# Tuning a minibinder against an Aquabacterium stress protein

The target was a stress protein from Aquabacterium, possibly one domain of it.

Target sequence: MKVHDQTHPAMKKVADLIEDMNVCMITAVDSHHLASRPMSPILLDKDGALWFLTSASAMEGVRLESLTAAFSNESDASYVSMEGSAYLIDDTPTKEHLWSSFAKPWFPDGPESPDLRALKFVPRSVDYWDSPSSKVVRMFAIAASVIAGKPVGLGEHEHLALGGR

Starting binder: MRVTERIITFKVPSKGYAQYDFEKLNKNYLKIMYMRLGLETKIFPVRKYKRDGYTYYEFKVLIFED

Backbone model:
């Protein structure tokens, strides 16, 4: 995954944790089930959004307004949970910017495949756990920043989830 | 100590994802979700079945509360 320098300092730690986690589980509630699929993030942009390539047909019926993106590395006891909304984008320049040969098996017609979509996942909240010496879960640095002072440049909801300074 | 049991089922598209270990990935998702709630759990795969183009992964979750 390509990782841009994060505008929000709290997201720098999250970016470091997920940079080498090549797949996440995208999950939505679907009546009596959890509808889940693995997705390989292509880009973490400077504003903390995750970018993917997917198909319009694969996302049919998925409630995009409330999704969870979950990353795990069991050997390091490192976990990231992101809750947010996703947006399907059919803009050809955006799809071409995200395109690589690794997408070819799913989209044989290339970046102009009619079912191809860019998916932008915008997190509202992020929790992470990083236990360097034990399995002790560290909720996130945001709590310490909130205690020490007001975060800069974040909305009130993002303050609780992404505003750890 | 109280133990609560939940049955949780994941619905995964059957095609296009053969390289992934969905039992492991979905189990990890459950672990993370209960960790977010501060709850200790044990998670066991119970069933796997296919229906209408989807593969379903069913788990039993034991939740431990004080």
């Amino acid at each position: 995954m390509k990782v841009h320098d994060q505008t929000h300092p709290a997201m720098k730690k999250v970016a470091d944790l997920i940079e080498d986690m090549n797949v996440c589980m995208i999950t939505a509630v679907d009546s009596h089930h959890l509808a889940s699929r693995p997705m390989s993030p292509i880009l973490l942009d400077k504003d903390g959004a995750l970018w993917f390539l997917t198909s319009a047909s694969a996302m049919e019926g998925v409630r995009l307004e409330s999704l969870t993106a979950a990353f795990s590395n069991e050997s390091d006891a490192s976990y990231v949970s992101m809750e947010g909304s996703a947006y399907l984008i059919d803009d050809t320049p955006t799809k071409e910017h995200l395109w690589s040969s690794f997408a070819k098996p799913w989209f044989p017609d290339g970046p102009e495949s009619p079912d191809l979509r860019a998916l932008k996942f915008v997190p509202r909240s992020v929790d992470y756990w990083d236990s360097p010496s034990s399995k002790v879960v560290r909720m996130f640095a945001i709590a310490a920043s909130v205690i020490a002072g007001k975060p800069v440049g974040l909305g009130e909801h993002e303050h609780l989830a992404l505003g750890g300074r | 100590m109280r133990v609560t049991e939940r049955i949780i089922t994941f619905k995964v598209p059957s095609k296009g994802y053969a390289q992934y270990d969905f039992e492991k990935l979905n189990k990890n998702y459950l672990k993370i979700m209960y960790m977010r709630l501060g709850l200790e759990t044990k998670i066991f795969p119970v069933r796997k079945y296919k229906r209408d183009g989807y593969t379903y992964y069913e788990f039993k979750v034991l939740i431990f509360e004080d």

Every structure and binding outcome here was computed, and none was measured.

## The binder's first strand and helix

Step 1 made the swaps K11H+R36N in the starting binder, the first parent. K11 had formed a salt bridge with target D30, while R36 had paired with target D127, hydrogen-bonded to S125 and rested on W129. For this variant, predicted affinity declined sharply. The binder could no longer be placed reliably on the target. Losing the charge pairs was a plausible cause, though neither swap could be blamed alone.

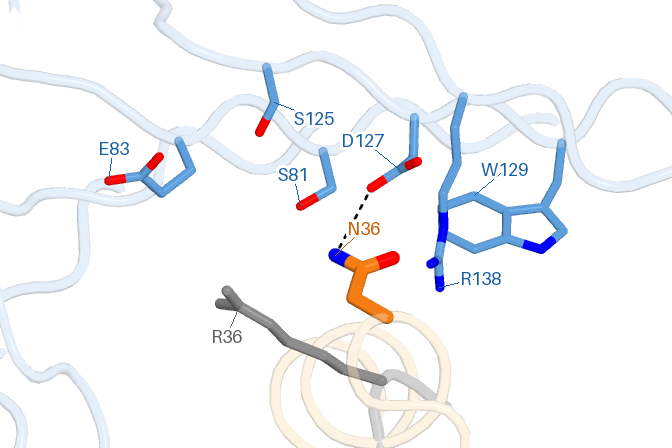
Binder swap R36N near target S81, E83, S125, D127, W129 and R138, with the old side chain gray, the new one orange and target residues blue. Dashes in these pictures mark polar contacts in a single prediction; a bond that most other predictions lack is treated as absent in the text.

Step 2 tried Y29F+M33Q in the helix. Y29 had lain against target T27, L34, T68 and A70, and M33 had only grazed T68. In silico, the pair raised affinity, and this design became the parent. F29 kept target T27, T68 and A70, while Q33 hydrogen-bonded to target S81 and touched L162. Shedding a hydroxyl may have suited the small patch under position 29, or the new amide may have supplied a useful bond.

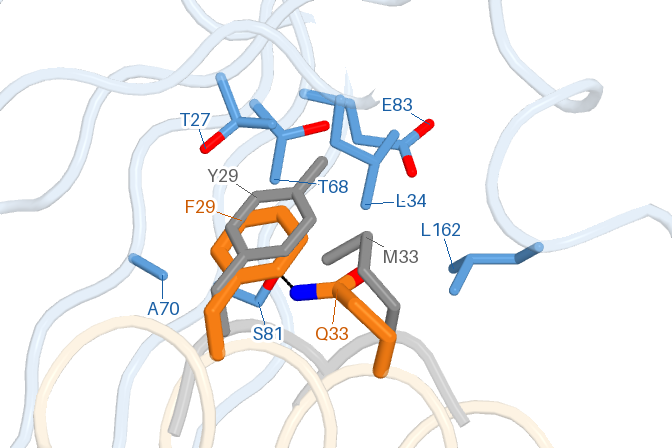
Binder swaps Y29F+M33Q among target T27, L34, T68, A70, S81 and L162.

Step 3 introduced M35V+L37Y. M35 had leaned on target Y79 and W129, whereas L37 had no consistent partner. Predicted binding was impaired, and the parent stayed. V35 met target W129 and I142, and Y37 reached target V152, but the binder shifted, breaking the links from its K24 to target E74 and its K31 to target Y79. The new hydrophobic contacts apparently did not repay those losses.

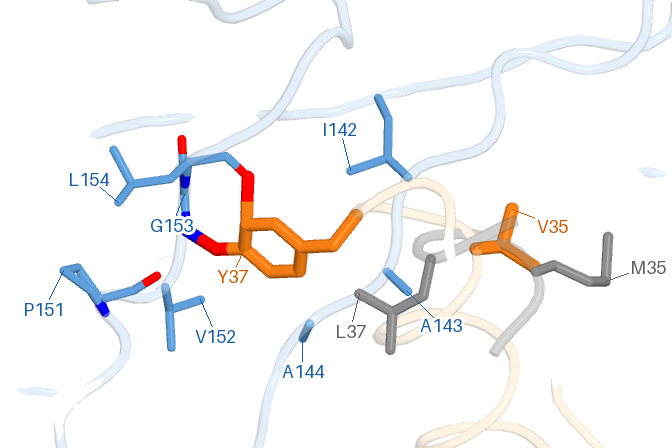
Binder swaps M35V+L37Y beside target I142, A143, P151 and V152.

Step 4 combined V12Y+Q33M. V12, in the strand, had brushed target S36, and Q33 had bonded to target S81. Computed affinity fell steeply, and the variant was dropped. No dependable bound arrangement emerged, so contacts could not explain the result. Methionine cannot replace glutamine's hydrogen bonding, and tyrosine may have crowded the strand.

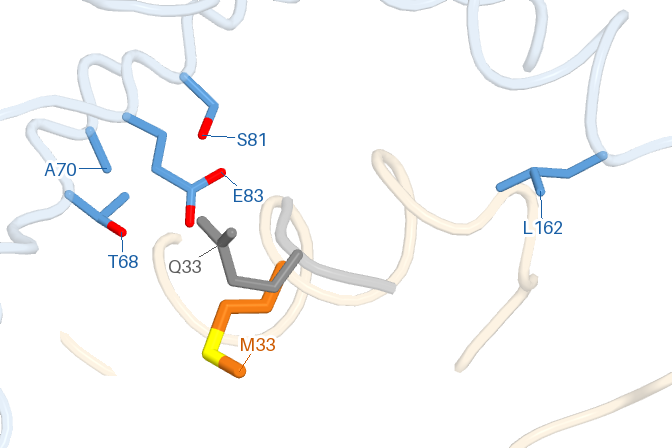
Binder swap Q33M with target T68, A70, S81, E83 and L162.

Step 5 tested K11Y+I32L. Besides pairing with target D30, K11 had touched H33 and made backbone hydrogen bonds with L34 and S36. Binder I32 had sat on target Y79 and W129. The swaps were predicted to lower affinity greatly and were discarded. Y11 kept the backbone bonds but offered D30 only a neutral hydrogen bond. L32 added target S81, while binder K31 lost target Y79. Broader contact seemed a poor substitute for the lost polar links.

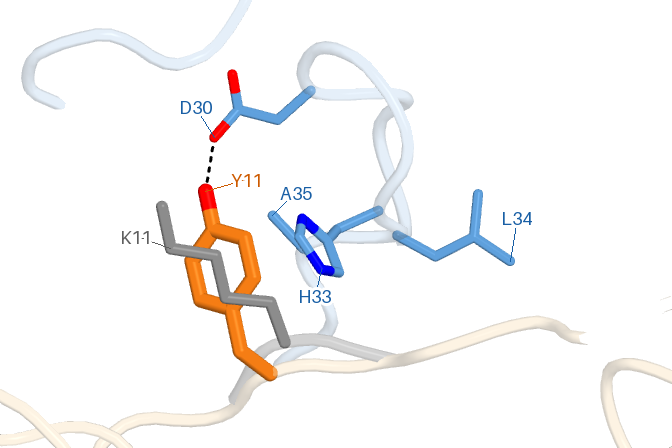
Binder swap K11Y beside target D30, H33, L34 and A35.

Step 6 made K11R+I32L, again replacing the lysine at target D30 and the isoleucine on target Y79 and W129. Modelled binding was impaired, so the parent remained. R11 preserved the salt bridge but left target H33, and binder K31 again lost target Y79. Since steps 5 and 6 shared I32L, the smaller decline here favored arginine over tyrosine, probably for its charge. The remaining penalty could have come from either swap.

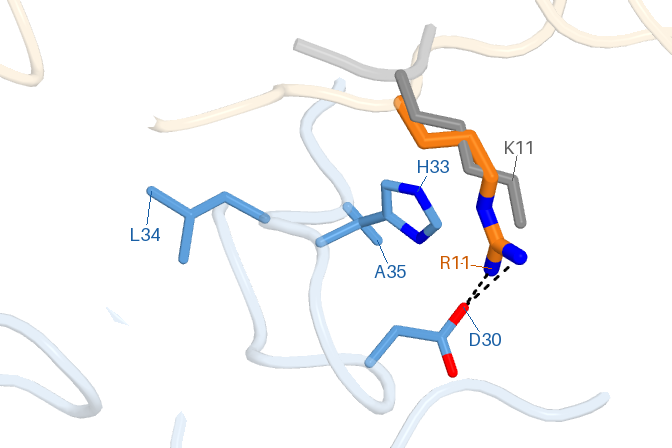
Binder swap K11R beside target D30, H33, L34 and A35.

## The two ends of the helix

Step 7 placed Y20F+F22P where a loop entered the helix. Y20 had covered target V23 and P38, and F22 had covered target M25 and P38. For this variant, predicted affinity improved greatly, and it became the parent. F20 kept the same partners, while P22 only skimmed M25. Elsewhere, binder P13 and Y17 gained target R37, and K11 traded target H33 for A35. Proline often suits the start of a helix and may have settled the neighboring loop, although its effect was not separated from that of Y20F.

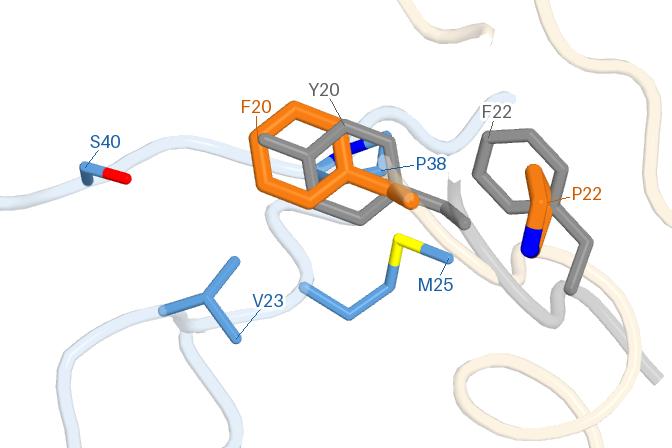
Binder swaps Y20F+F22P with target V23, M25, P38 and S40.

Step 8 tried R36Y+Y56F. In this parent, R36 had formed salt bridges with target E83 and D127 and lain on W129, close to the like-charged R138. Binder Y56, in the third strand, had touched target H33. In silico, affinity dropped sharply, and the pair was set aside. F56 still met H33, and Y36 still met D127 and W129, but the salt bridges were gone. Their loss was the likeliest cause.

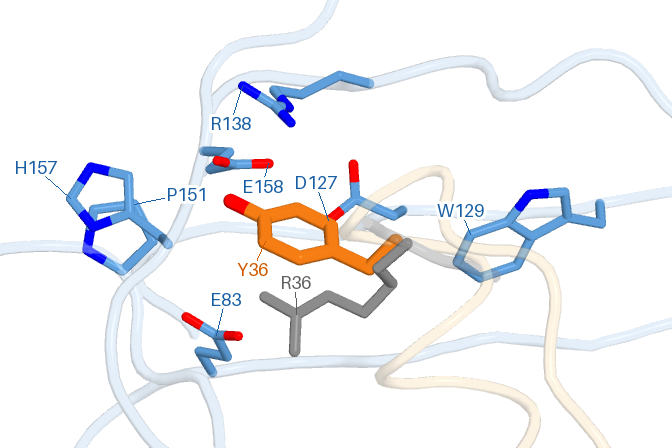
Binder swap R36Y among target E83, D127, W129 and R138.

Step 9 introduced R36N+G38H, replacing the arginine paired with target E83 and D127 and a loop glycine with no lasting contact. Predicted binding was severely impaired, leaving the parent in place. The binder shifted, N36 hydrogen-bonded to target D127 and R138, and H38 grazed R138. Together with steps 1 and 8, this suggested that the acidic patch preferred a positive partner, although position 36 was never changed alone.

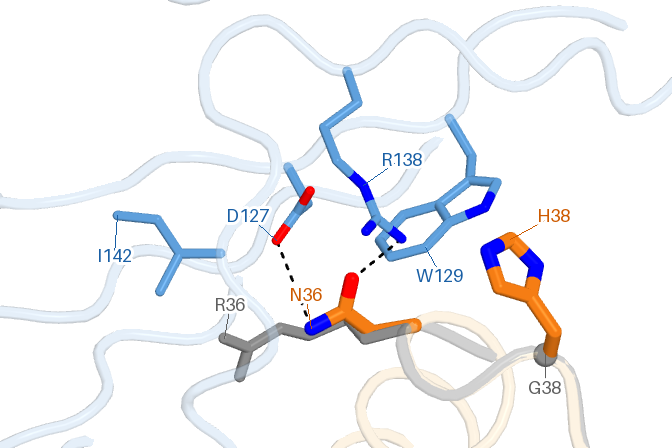
Binder swaps R36N+G38H near target D127, W129, R138 and I142, with the old binder laid onto the new pose.

## Around target V23, M25 and P38

Step 10 combined K11Y+L25H. K11 had paired with target D30, and L25, in the helix, had nestled against target M25 and P38. The variant's computed affinity declined, and it was not kept. Y11 again replaced the salt bridge with a hydrogen bond, while H25 touched target V23 and M25. Binder F20, K24 and Y56 lost target V23, E74 and H33, respectively. Both the missing charge and a polar ring on a nonpolar patch could have contributed.

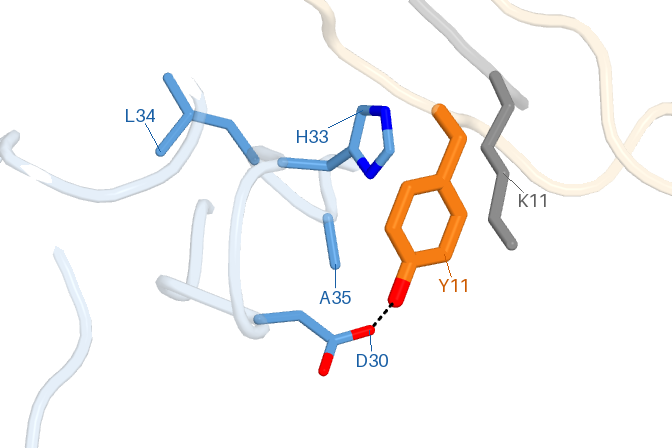
Binder swap K11Y with target D30, H33, L34 and A35.

Step 11 tested F20I+Y56W. F20 had rested on target V23 and P38, and Y56 on target H33. The swaps were predicted to leave affinity about the same, so the parent stayed. Both new side chains kept those partners, while binder V12 gained target S36 and Y17 lost target R37. Position 20 apparently did not need an aromatic ring.

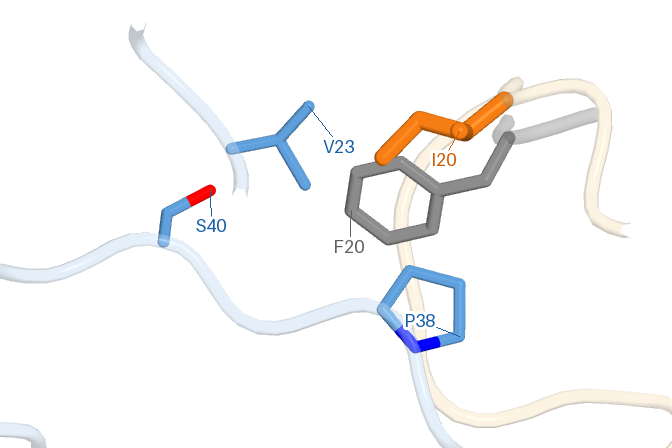
Binder swap F20I near target V23, P38 and S40.

Step 12 made F20V+L37I, changing the loop residue on target V23 and P38 and a helix residue without a regular partner. Modelled binding was essentially preserved, and the parent was retained. V20 still reached V23 and P38, and I37 remained unengaged. Even a small branched hydrophobic side chain seemed sufficient at position 20.

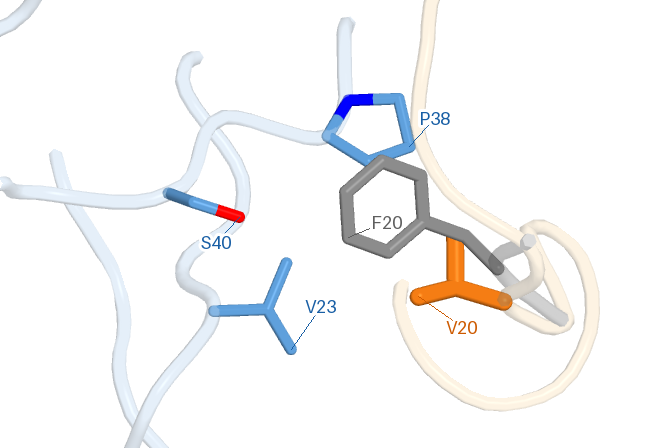
Binder swap F20V near target V23, P38 and S40.

Step 13 tried F20P+N28S. F20 had covered target V23 and P38, while N28 had lain against target S72 and E74. For this variant, predicted affinity declined, and neither swap was kept. P20 held only V23, and S28 hydrogen-bonded to E74. The binder moved, and its K24 lost the salt bridge to E74. Proline may have constrained the loop unfavorably, though the shorter serine could also have prompted the shift.

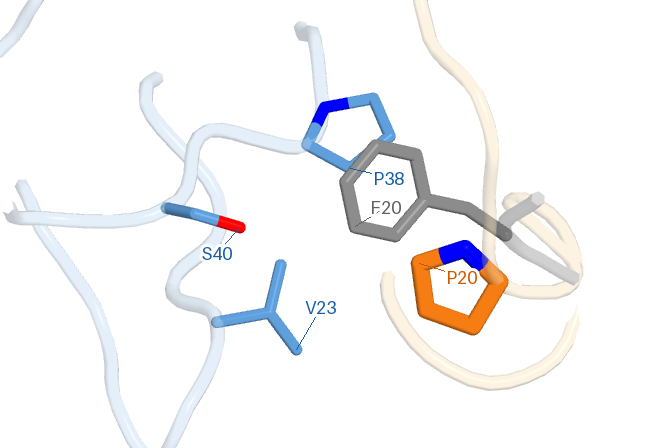
Binder swap F20P near target V23, P38 and S40.

Step 14 introduced L25E+I32F. L25 had touched target M25 and P38, and I32 had fitted against target Y79, S81 and W129. In silico, the pair lowered affinity greatly and was rejected. The binder shifted, with E25 losing P38 and F32 losing S81. A carboxylate is costly to strip of water against a nonpolar surface, and the phenyl ring may have been too bulky for its site.

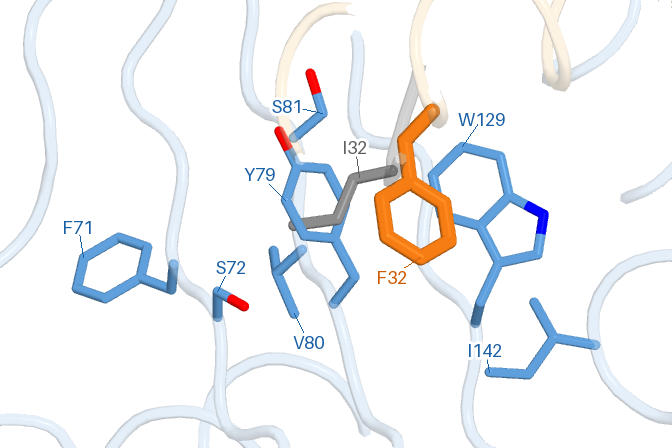
Binder swap I32F among target S72, Y79, S81 and W129.

## The strand pairing and polar rim

Step 15 combined P13D+N26L. P13 had leaned on target R37, and N26 had hydrogen-bonded to target S36. Predicted binding was badly impaired, and the parent stood. D13 gained a salt bridge to R37 and a backbone bond to S36, while L26 gave up its hydrogen bond and touched target M25. Farther along the strand, binder I8 and T9 lost their hold on target L34, and T9 also left H33. Local gains seemed to have come at the expense of the wider pairing.

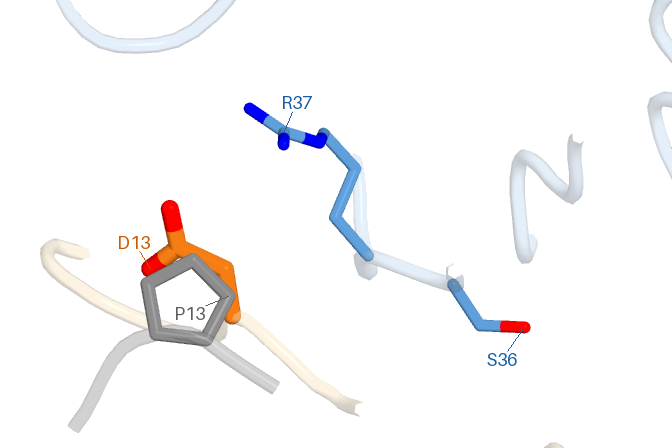
Binder swap P13D beside target S36 and R37.

Step 16 tested T9E+K24R. T9 had touched target H33 and bonded to the backbone of L34, and K24 had paired with target E74. Computed affinity held roughly steady, so the parent was unchanged. E9 kept the backbone bond and added a hydrogen bond to H33, while R24 maintained the salt bridge. Surface hydrogen bonds compete with water, which may explain why the addition brought no clear benefit.

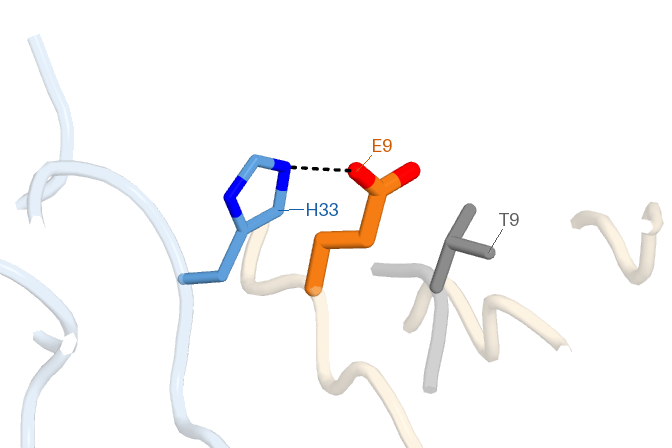
Binder swap T9E beside target H33.

Step 17 made G16F+K31I. G16, in the loop, had brushed target W106, and K31 had hydrogen-bonded to target Y79. The swaps were predicted to lower affinity and were not carried forward. Neither new side chain found a stable partner, and binder Y17 lost target R37. The missing bond to Y79 or the loss of glycine's flexibility could have been responsible.

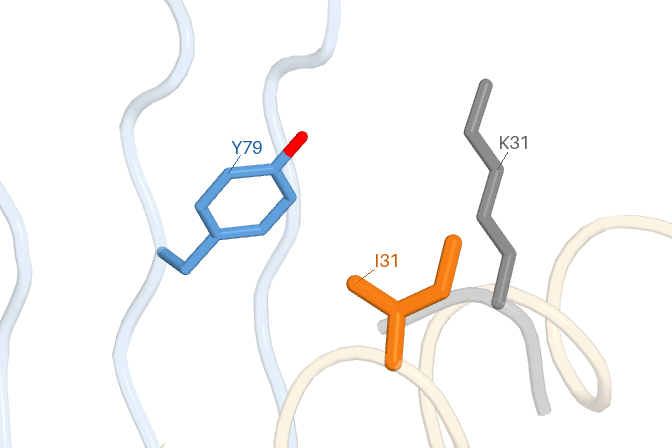
Binder swap K31I beside target Y79.

## The whole interface

The best design came from step 7 and carried Y20F+F22P+Y29F+M33Q. Its interface was modelled with confidence, and its predicted binding was far better than that of the starting binder.

Final binder: MRVTERIITFKVPSKGYAQFDPEKLNKNFLKIQYMRLGLETKIFPVRKYKRDGYTYYEFKVLIFED

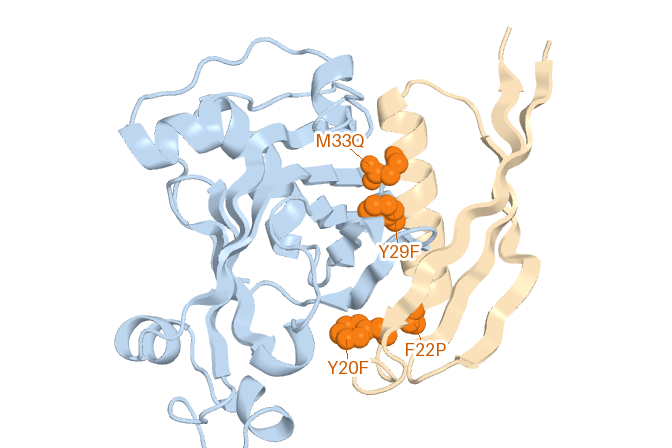
The final complex, with the target pale blue, the binder pale orange and side chains that differ from the start shown as orange spheres.

The predictions favored a binder strand paired through positions 9 and 11 with the backbone of target L34 and S36. They also favored positive side chains facing the target's acids: K11 at D30, R36 at E83 and D127, and lysine or arginine at position 24 for E74.

Along the helix, the preferred designs set hydrophobic L25 on target M25 and P38, F29 on target T27, T68 and A70, and I32 on target Y79 and W129. Polar N26, K31 and Q33 bonded to target S36, Y79 and S81, respectively. With proline at binder position 22, position 20 accepted phenylalanine, isoleucine or valine.

Because swaps came in pairs, the warnings remained inferences. The predictions argued against removing the charge at binder positions 11 or 36, putting polar residues at 25, reshaping I32, placing proline at 20, or making 26, 31 or 33 nonpolar. They also disfavored new contacts that came with a shifted binder or a loosened strand.